The binder covered a largely helical surface of an HPr family phosphocarrier protein from Eubacteriales, where exposed methionine, valine and leucine side chains lay within a rim of polar residues. All structures and binding changes described here came from computation, and none was checked by experiment.

Target sequence: MVSKEFTINNELGLHMRPASLLSQMAAKYQSNITVKYNGKDFNCKSVMLLMTALIKKGSEIELVCDGPDEAEALEALSAFIDSGMGD

Starting nanobody (VHH): QVQLQESGGGLVQAGGSLRLSCAASGQTSNIVIMGWFRQAPGKEREFVALIWIRSGRTYYADSVQGRFTISRDNAETTVYLQMNSLKPEDTAVYYCAALVRHPYNPDRYDDYWGQGTQVTVSS

Predicted starting complex, target first:
């Protein structure tokens, strides 16, 4: 199990476009991938669940990867989040 | 465990109306949210509408607010998208989706998707 914290800088937060791209990237890994936000856990592979989290600009999240490819998943997803998730 | 089948797509003139249906089958009691997404050629898939199955609460993309209505049947296994005042920019493949709660792990949710139905709006 590996994890990292992020501040979401997207102007509209984790809206449909970044949520869709993030979830599609997460789906490539076998590990369980969780976004922890506001005391709740959100499956990072579910675009619908991520959108309902209402994660806004300035929100702090924790990305948790747990599984056989957890290190690769965390590295790739961290780079994507830091790049602005396509915004 | 959940299968989704869209229907009702087709060709319609601008200003016209069309109604899409999405029938869910399988273990439908764990569906929490159903919704519609669309993808135009050369564009990314975009959100259209959601409905919370238990409460009936709805949420719409700004681009369709006031023109599109999502609803469900009384059995809560079929959702509809009523599309009024259609525009050429509404042309896309429309996908039904369902957010389903895992039956054995209450913290886990999975997305299920239909195969899509083509909507074409001519000028």
């Amino acid at each position: 199990m590996v994890s990292k914290e992020f501040t979401i800088n997207n102007e509209l937060g984790l809206h449909m476009r970044p949520a869709s791209l993030l979830s599609q990237m997460a789906a490539k890994y076998q590990s369980n991938i969780t976004v922890k936000y506001n005391g709740k856990d959100f499956n990072c592979k579910s675009v619908m669940l991520l959108m309902t989290a209402l994660i806004k600009k300035g929100s702090e999240i924790e990305l948790v990867c747990d599984g056989p490819d957890e290190a690769e998943a965390l590295e790739a997803l961290s780079a994507f989040i830091d790049s602005g998730m396509g915004d | 465990q959940v299968q989704l089948q869209e229907s009702g797509g087709g060709l319609v003139q601008a200003g016209g109306s069309l109604r899409l249906s999405c029938a869910a089958s399988g273990q439908t009691s764990n569906i929490v949210i159903m919704g519609w997404f669309r993808q135009a050629p050369g564009k990314e898939r975009e959100f259209v509408a959601l409905i919370w199955i238990r409460s009936g609460r709805t949420y719409y993309a700004d681009s369709v607010q006031g023109r599109f209505t999502i609803s469900r049947d009384n059995a809560e296994t079929t959702v509809y998208l009523q599309m009024n005042s259609l525009k050429p920019e509404d042309t896309a493949v429309y996908y039904c989706a369902a957010l389903v709660r895992h039956p054995y792990n209450p913290d886990r949710y999975d997305d299920y998707w239909g195969q899509g139905t083509q909507v074409t709006v001519s000028s």

Residues are numbered sequentially along each chain, not by an antibody scheme. Initially, binder Ile33, Phe37, Ala97, Leu99 and Asp111 surrounded target Met48, while framework Glu44 formed a salt bridge with target Arg17. Each candidate was made by editing the parent, the best binder up to that point.

Leu99→Met/Asp111→Glu, both in CDR3, was predicted to impair binding. In the parent, Leu99 lay against target Met48 and Leu49, and Asp111 hydrogen-bonded to target Ser46 and the Val47 backbone. The candidate could not be placed reliably. Its longer side chains may have fitted poorly, but their effects were not separable.

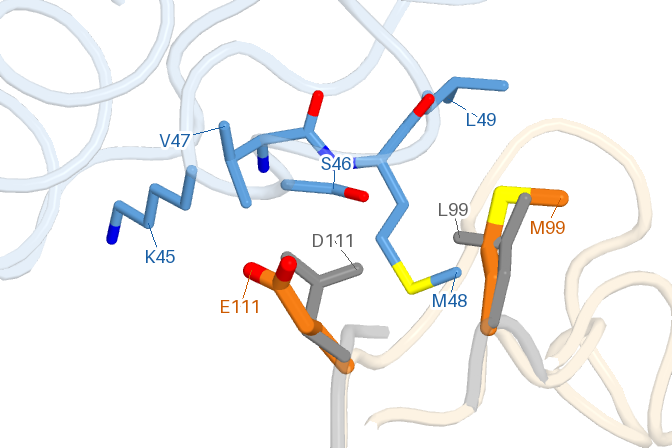
Leu99→Met/Asp111→Glu overlaid on the parent's pose near target Ser46 to Leu49, with old side chains gray, new ones orange and target residues blue. Here and below, any dashes link polar atoms that lie close in one sampled model; the discussion ignores those that don't recur across predictions.

The CDR3 pair Leu99→Tyr/Asn105→Asp was expected to enhance affinity greatly, and this candidate became the parent. Tyr99 retained leucine's contacts with target Met48 and Leu49, reached Ser46 and hydrogen-bonded to Asn43. A ring tipped with a hydroxyl plausibly suited this boundary between nonpolar and polar surface. Binder position 105 made no lasting contact before or after, although its contribution was not isolated. The pose also shifted: binder Glu44 exchanged its salt bridge for a hydrogen bond to target His15, and binder Phe37 moved from target Met16 to Met51.

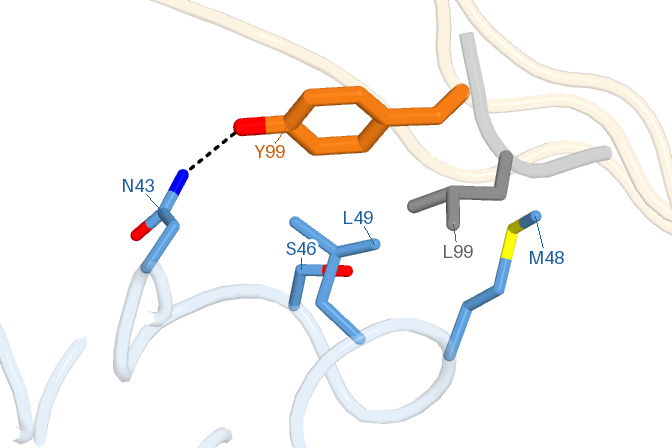
Leu99→Tyr with target Asn43, Ser46, Met48 and Leu49.

Asp111→Glu alone was computed to be strongly unfavorable. Asp111 had hydrogen-bonded to target Ser46 and the backbone of Val47 and Met48, whereas glutamate gave no dependable binding mode. Since the charge was unchanged, the extra methylene probably carried the carboxylate out of register with the start of this target helix.

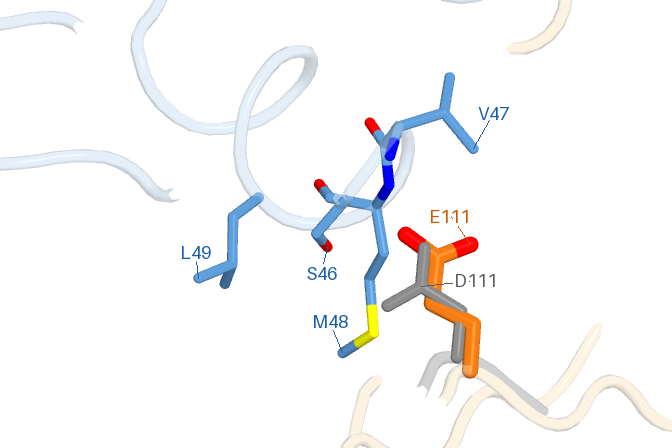
Asp111→Glu overlaid on the parent's pose beside target Ser46 to Leu49.

A large reduction in affinity was expected for Ala98→Phe/Tyr99→Val. In CDR3, Ala98 had only grazed target Met48, while Tyr99 spanned target Asn43 and Leu49. The candidate's orientation was uncertain. Valine lacked tyrosine's reach and hydroxyl, though the added bulk next door may also have mattered.

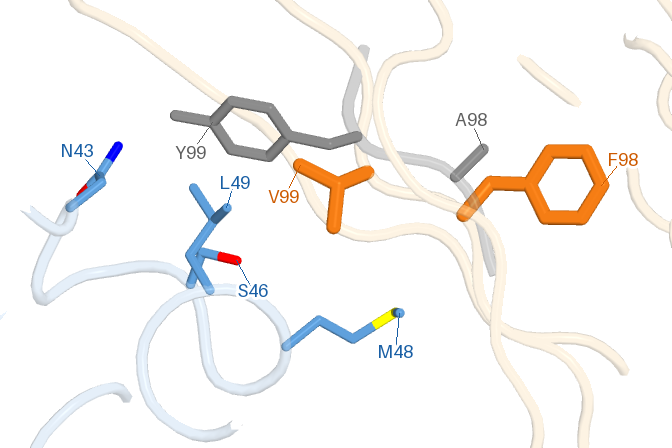
Ala98→Phe/Tyr99→Val with target Asn43, Ser46, Met48 and Leu49.

Tyr109→Glu/Asp111→Pro was predicted to impair binding severely, and no reliable complex emerged. CDR3 Tyr109 had made only slight contact with target Asn43. Proline could not reproduce the hydrogen bonds of the Asp111 carboxylate, but either edit could have contributed.

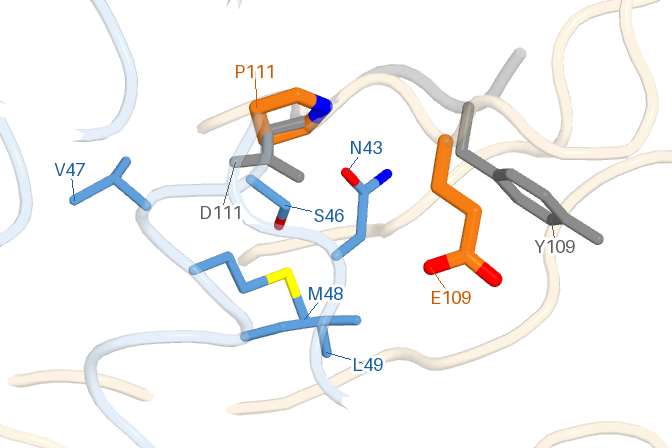
Tyr109→Glu/Asp111→Pro overlaid on the parent's pose near target Asn43 and Ser46 to Leu49.

Also in CDR3, Asp107→Gly/Tyr109→Trp was computed to be highly unfavorable. Glycine gave up the contact of Asp107 with target Asn32, and tryptophan merely brushed target Asn43 and Lys45. Farther away, framework Glu44 and Arg45 lost packing against target Met16, and Glu44 lost a hydrogen bond to the target Arg17 backbone. The loop may therefore have influenced how the whole binder sat.

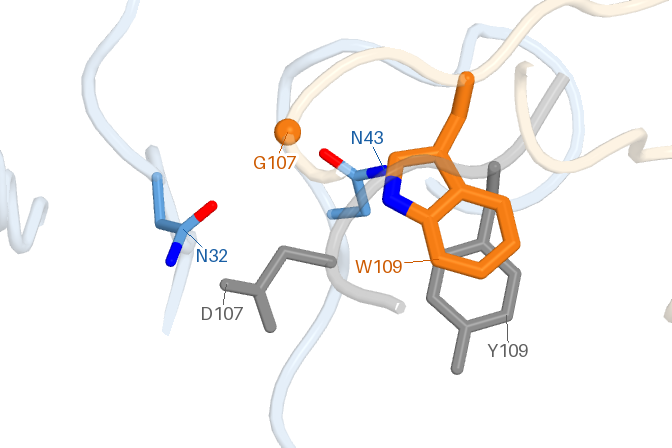
Asp107→Gly/Tyr109→Trp with target Asn32 and Asn43.

Ala98→Trp was expected to reduce affinity. Like alanine, the much larger indole made only marginal contact with target Met48, so the contacts did not account for the decline.

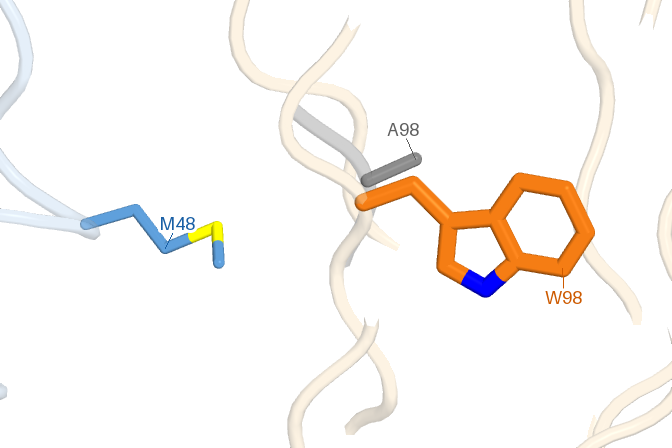
Ala98→Trp beside target Met48.

For Tyr59→Ser/Tyr99→Ile, binding was predicted to be greatly impaired, with no well-defined pose. CDR2 Tyr59 had rested only lightly on target Thr52 and Leu54. Isoleucine could not supply the hydrogen bond from Tyr99 to target Asn43, a plausible but unisolated cause.

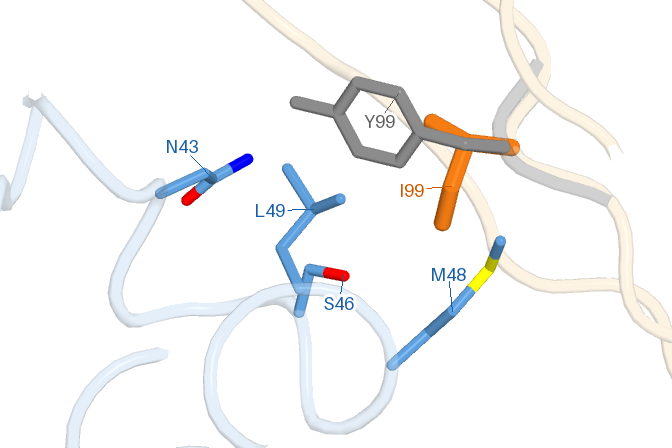
Tyr99→Ile overlaid on the parent's pose with target Asn43, Ser46, Met48 and Leu49.

Tyr99→Leu/Asp111→Glu was computed to be very unfavorable and left the binder's placement unresolved. It removed the hydroxyl that engaged target Asn43 and lengthened the side chain facing target Ser46. Leucine had supported a defined interface in the starting design, whereas the glutamate edit alone had been enough to disrupt this parent.

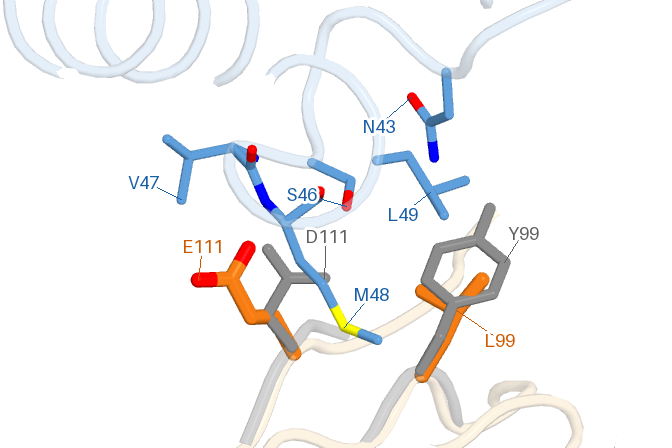
Tyr99→Leu/Asp111→Glu overlaid on the parent's pose near target Asn43 and Ser46 to Leu49.

Tyr109→Ala was expected to reduce affinity sharply. Only a faint contact with target Asn43 disappeared locally, but binder Ile33 left target Met48, and binder Glu44 lost packing with target His15 and a hydrogen bond to the Met16 backbone. New contacts, including binder Asp110 with target Asn43 and binder Trp113 with target Val47, did not compensate. The tyrosine may have supported the shape of CDR3.

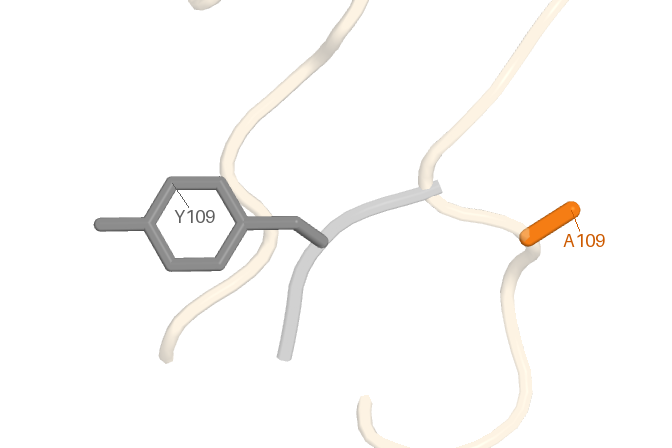
Tyr109→Ala with the parent overlaid on the new pose and no target residue near enough to draw.

Tyr99→Phe was predicted to impair binding severely, and the candidate had no trustworthy pose. The edit kept the ring that had covered target Met48 and Leu49 and removed only the hydroxyl, suggesting that the hydrogen bond to target Asn43 was an important part of tyrosine's contribution.

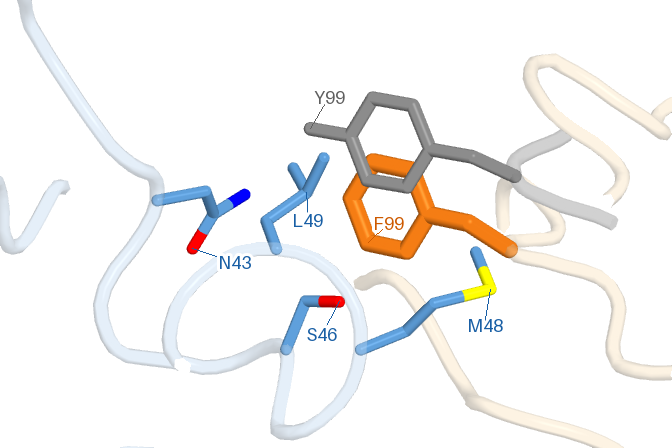
Tyr99→Phe with target Asn43, Ser46, Met48 and Leu49.

In CDR2, Leu50→Ile was computed to be favorable and was carried forward. Both isomers lay against target Thr52, so the contacts offered no clear explanation. Branching nearer the backbone may have suited the binder's strand or the fit against threonine.

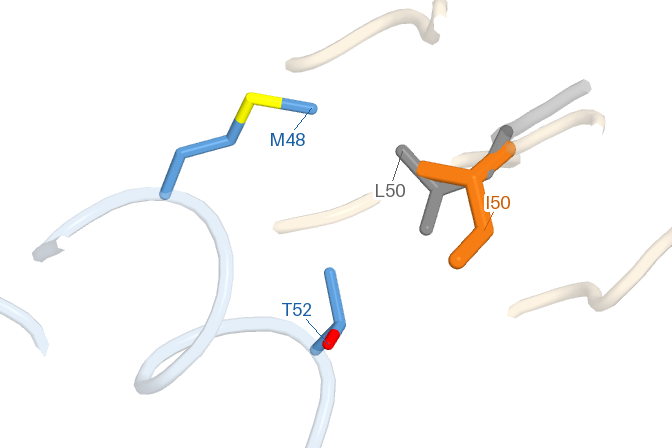
Leu50→Ile with target Met48 and Thr52.

Ala97→Tyr/Asp111→Gln was expected to reduce affinity greatly, and no convincing complex formed. The methyl of CDR3 Ala97 had sat against target Met48, where a tyrosine ring may have lacked room. Glutamine also changed both the length and the charge of the residue bonded to target Ser46 and the adjoining backbone.

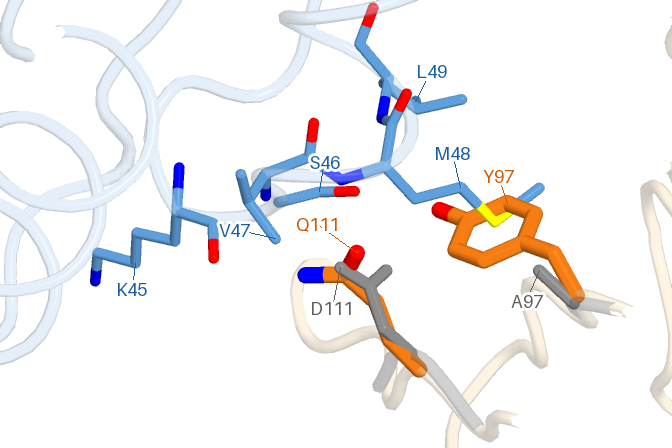
Ala97→Tyr/Asp111→Gln overlaid on the parent's pose beside target Lys45 to Leu49.

Ile33→His/His102→Asn was predicted to impair binding. CDR1 Ile33 had packed against target Met48, whereas the more polar histidine only skimmed Met48 and Leu49. CDR3 position 102 had no persistent target contact in either form. Binder Glu44 also lost its bond to the target Arg17 backbone, and binder Arg45 parted from target Met51.

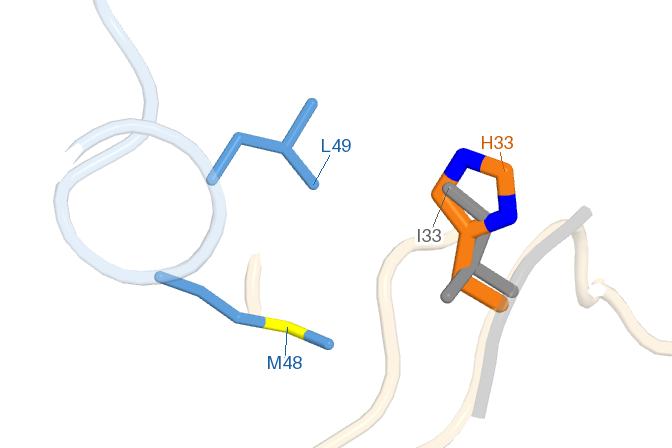
Ile33→His with target Met48 and Leu49.

Tyr99→Phe/Asp107→Ser was computed to be unfavorable. Phe99 touched target Asn43, Ser46, Met48 and Leu49 but lacked the hydrogen bond, again pointing to the hydroxyl. Binder position 107 remained at the fringe of target Asn32, and binder Tyr59 lost its packing with target Leu54. The penalty was milder than for Tyr99→Phe alone, perhaps because of Ser107 or the inherited Ile50.

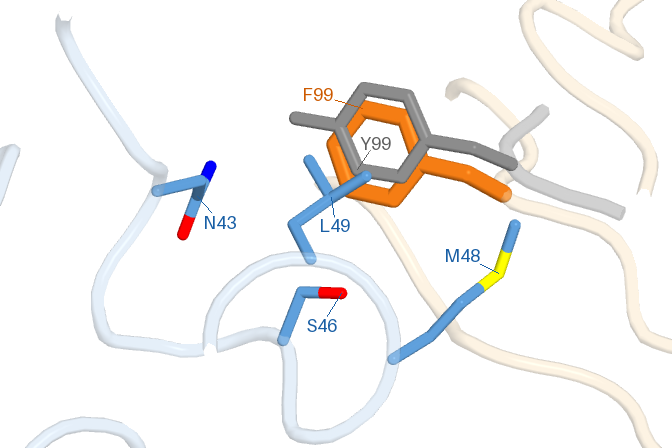
Tyr99→Phe beside target Asn43, Ser46, Met48 and Leu49.

Ile33→Gly/Tyr59→Asp was predicted to improve binding, and both edits were kept. Glycine surrendered most of the contact with target Met48, while position 59 exchanged packing against target Leu54 for a glancing approach to Lys40. Binder Trp52 gained contact with target Leu49 and binder Phe47 with target Met51, which binder Arg45 left. Smaller side chains may have let these aromatics settle, and aspartate may have complemented the lysine's charge, but neither edit was tested alone.

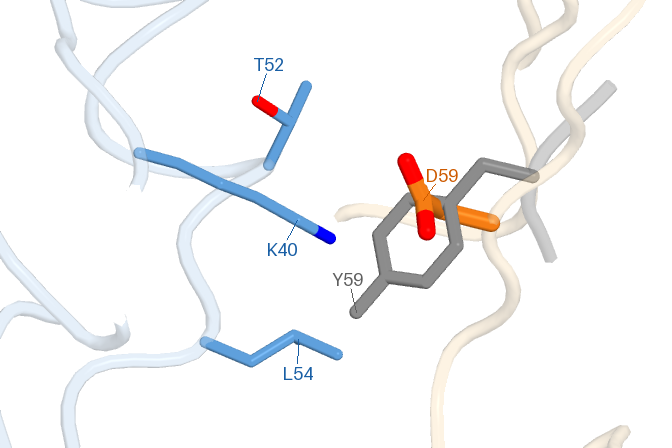
Tyr59→Asp with target Lys40, Thr52 and Leu54.

With Ala97→Trp/Tyr99→Val, affinity was expected to be greatly reduced, and the binding mode became indeterminate. Tryptophan may have crowded target Met48 where alanine had fitted, while valine could not hydrogen-bond to target Asn43.

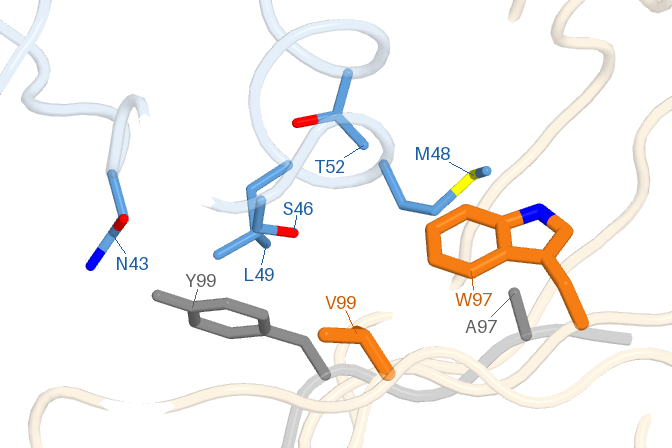
Ala97→Trp/Tyr99→Val with target Asn43, Ser46, Met48, Leu49 and Thr52.

The best design overall carried Ile33→Gly/Leu50→Ile/Tyr59→Asp/Leu99→Tyr/Asn105→Asp and was predicted to bind far better than the starting nanobody, through a confidently modelled interface.

Final sequence: QVQLQESGGGLVQAGGSLRLSCAASGQTSNIVGMGWFRQAPGKEREFVAIIWIRSGRTDYADSVQGRFTISRDNAETTVYLQMNSLKPEDTAVYYCAAYVRHPYDPDRYDDYWGQGTQVTVSS

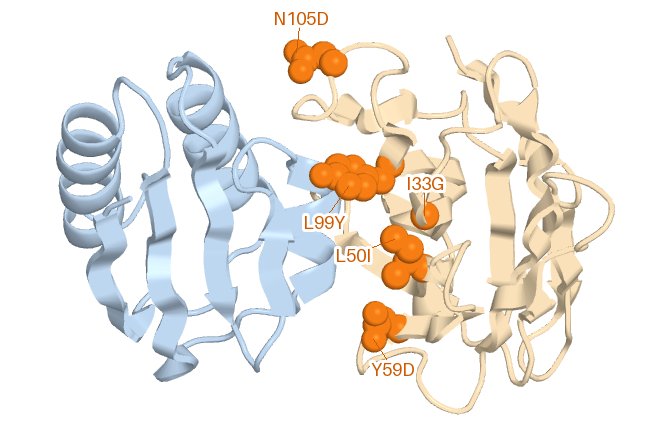
The final complex, with the target pale blue, the binder pale orange and side chains that differ from the start as orange spheres.

The predictions favored a binder that enclosed target Met48 and anchored the surrounding surface with precise hydrogen bonds. Binder Phe37, Ala97, Tyr99 and Trp113 provided the enclosure. Position 99 was best served by tyrosine, whose hydroxyl reached target Asn43, and position 111 by aspartate, whose short side chain met target Ser46 and the Val47 and Met48 backbone. Nonpolar binder Phe47, Ile50 and Trp52 covered target Leu49, Met51, Thr52 and Leu54, with isoleucine preferred over leucine at binder position 50. At the rim, binder Glu44 engaged target His15 and Met16, and binder Asp62 paired with target Lys56. Binder Gly33 and Asp59 were favored as a pair.

The predictions argued against removing the Tyr99 hydroxyl, lengthening Asp111 or enlarging Ala98. Bulky residues at binder position 97 also fared poorly, though only combined edits were examined. They likewise favored keeping binder Tyr109, whose sparse contact with the target did not make it safe to replace.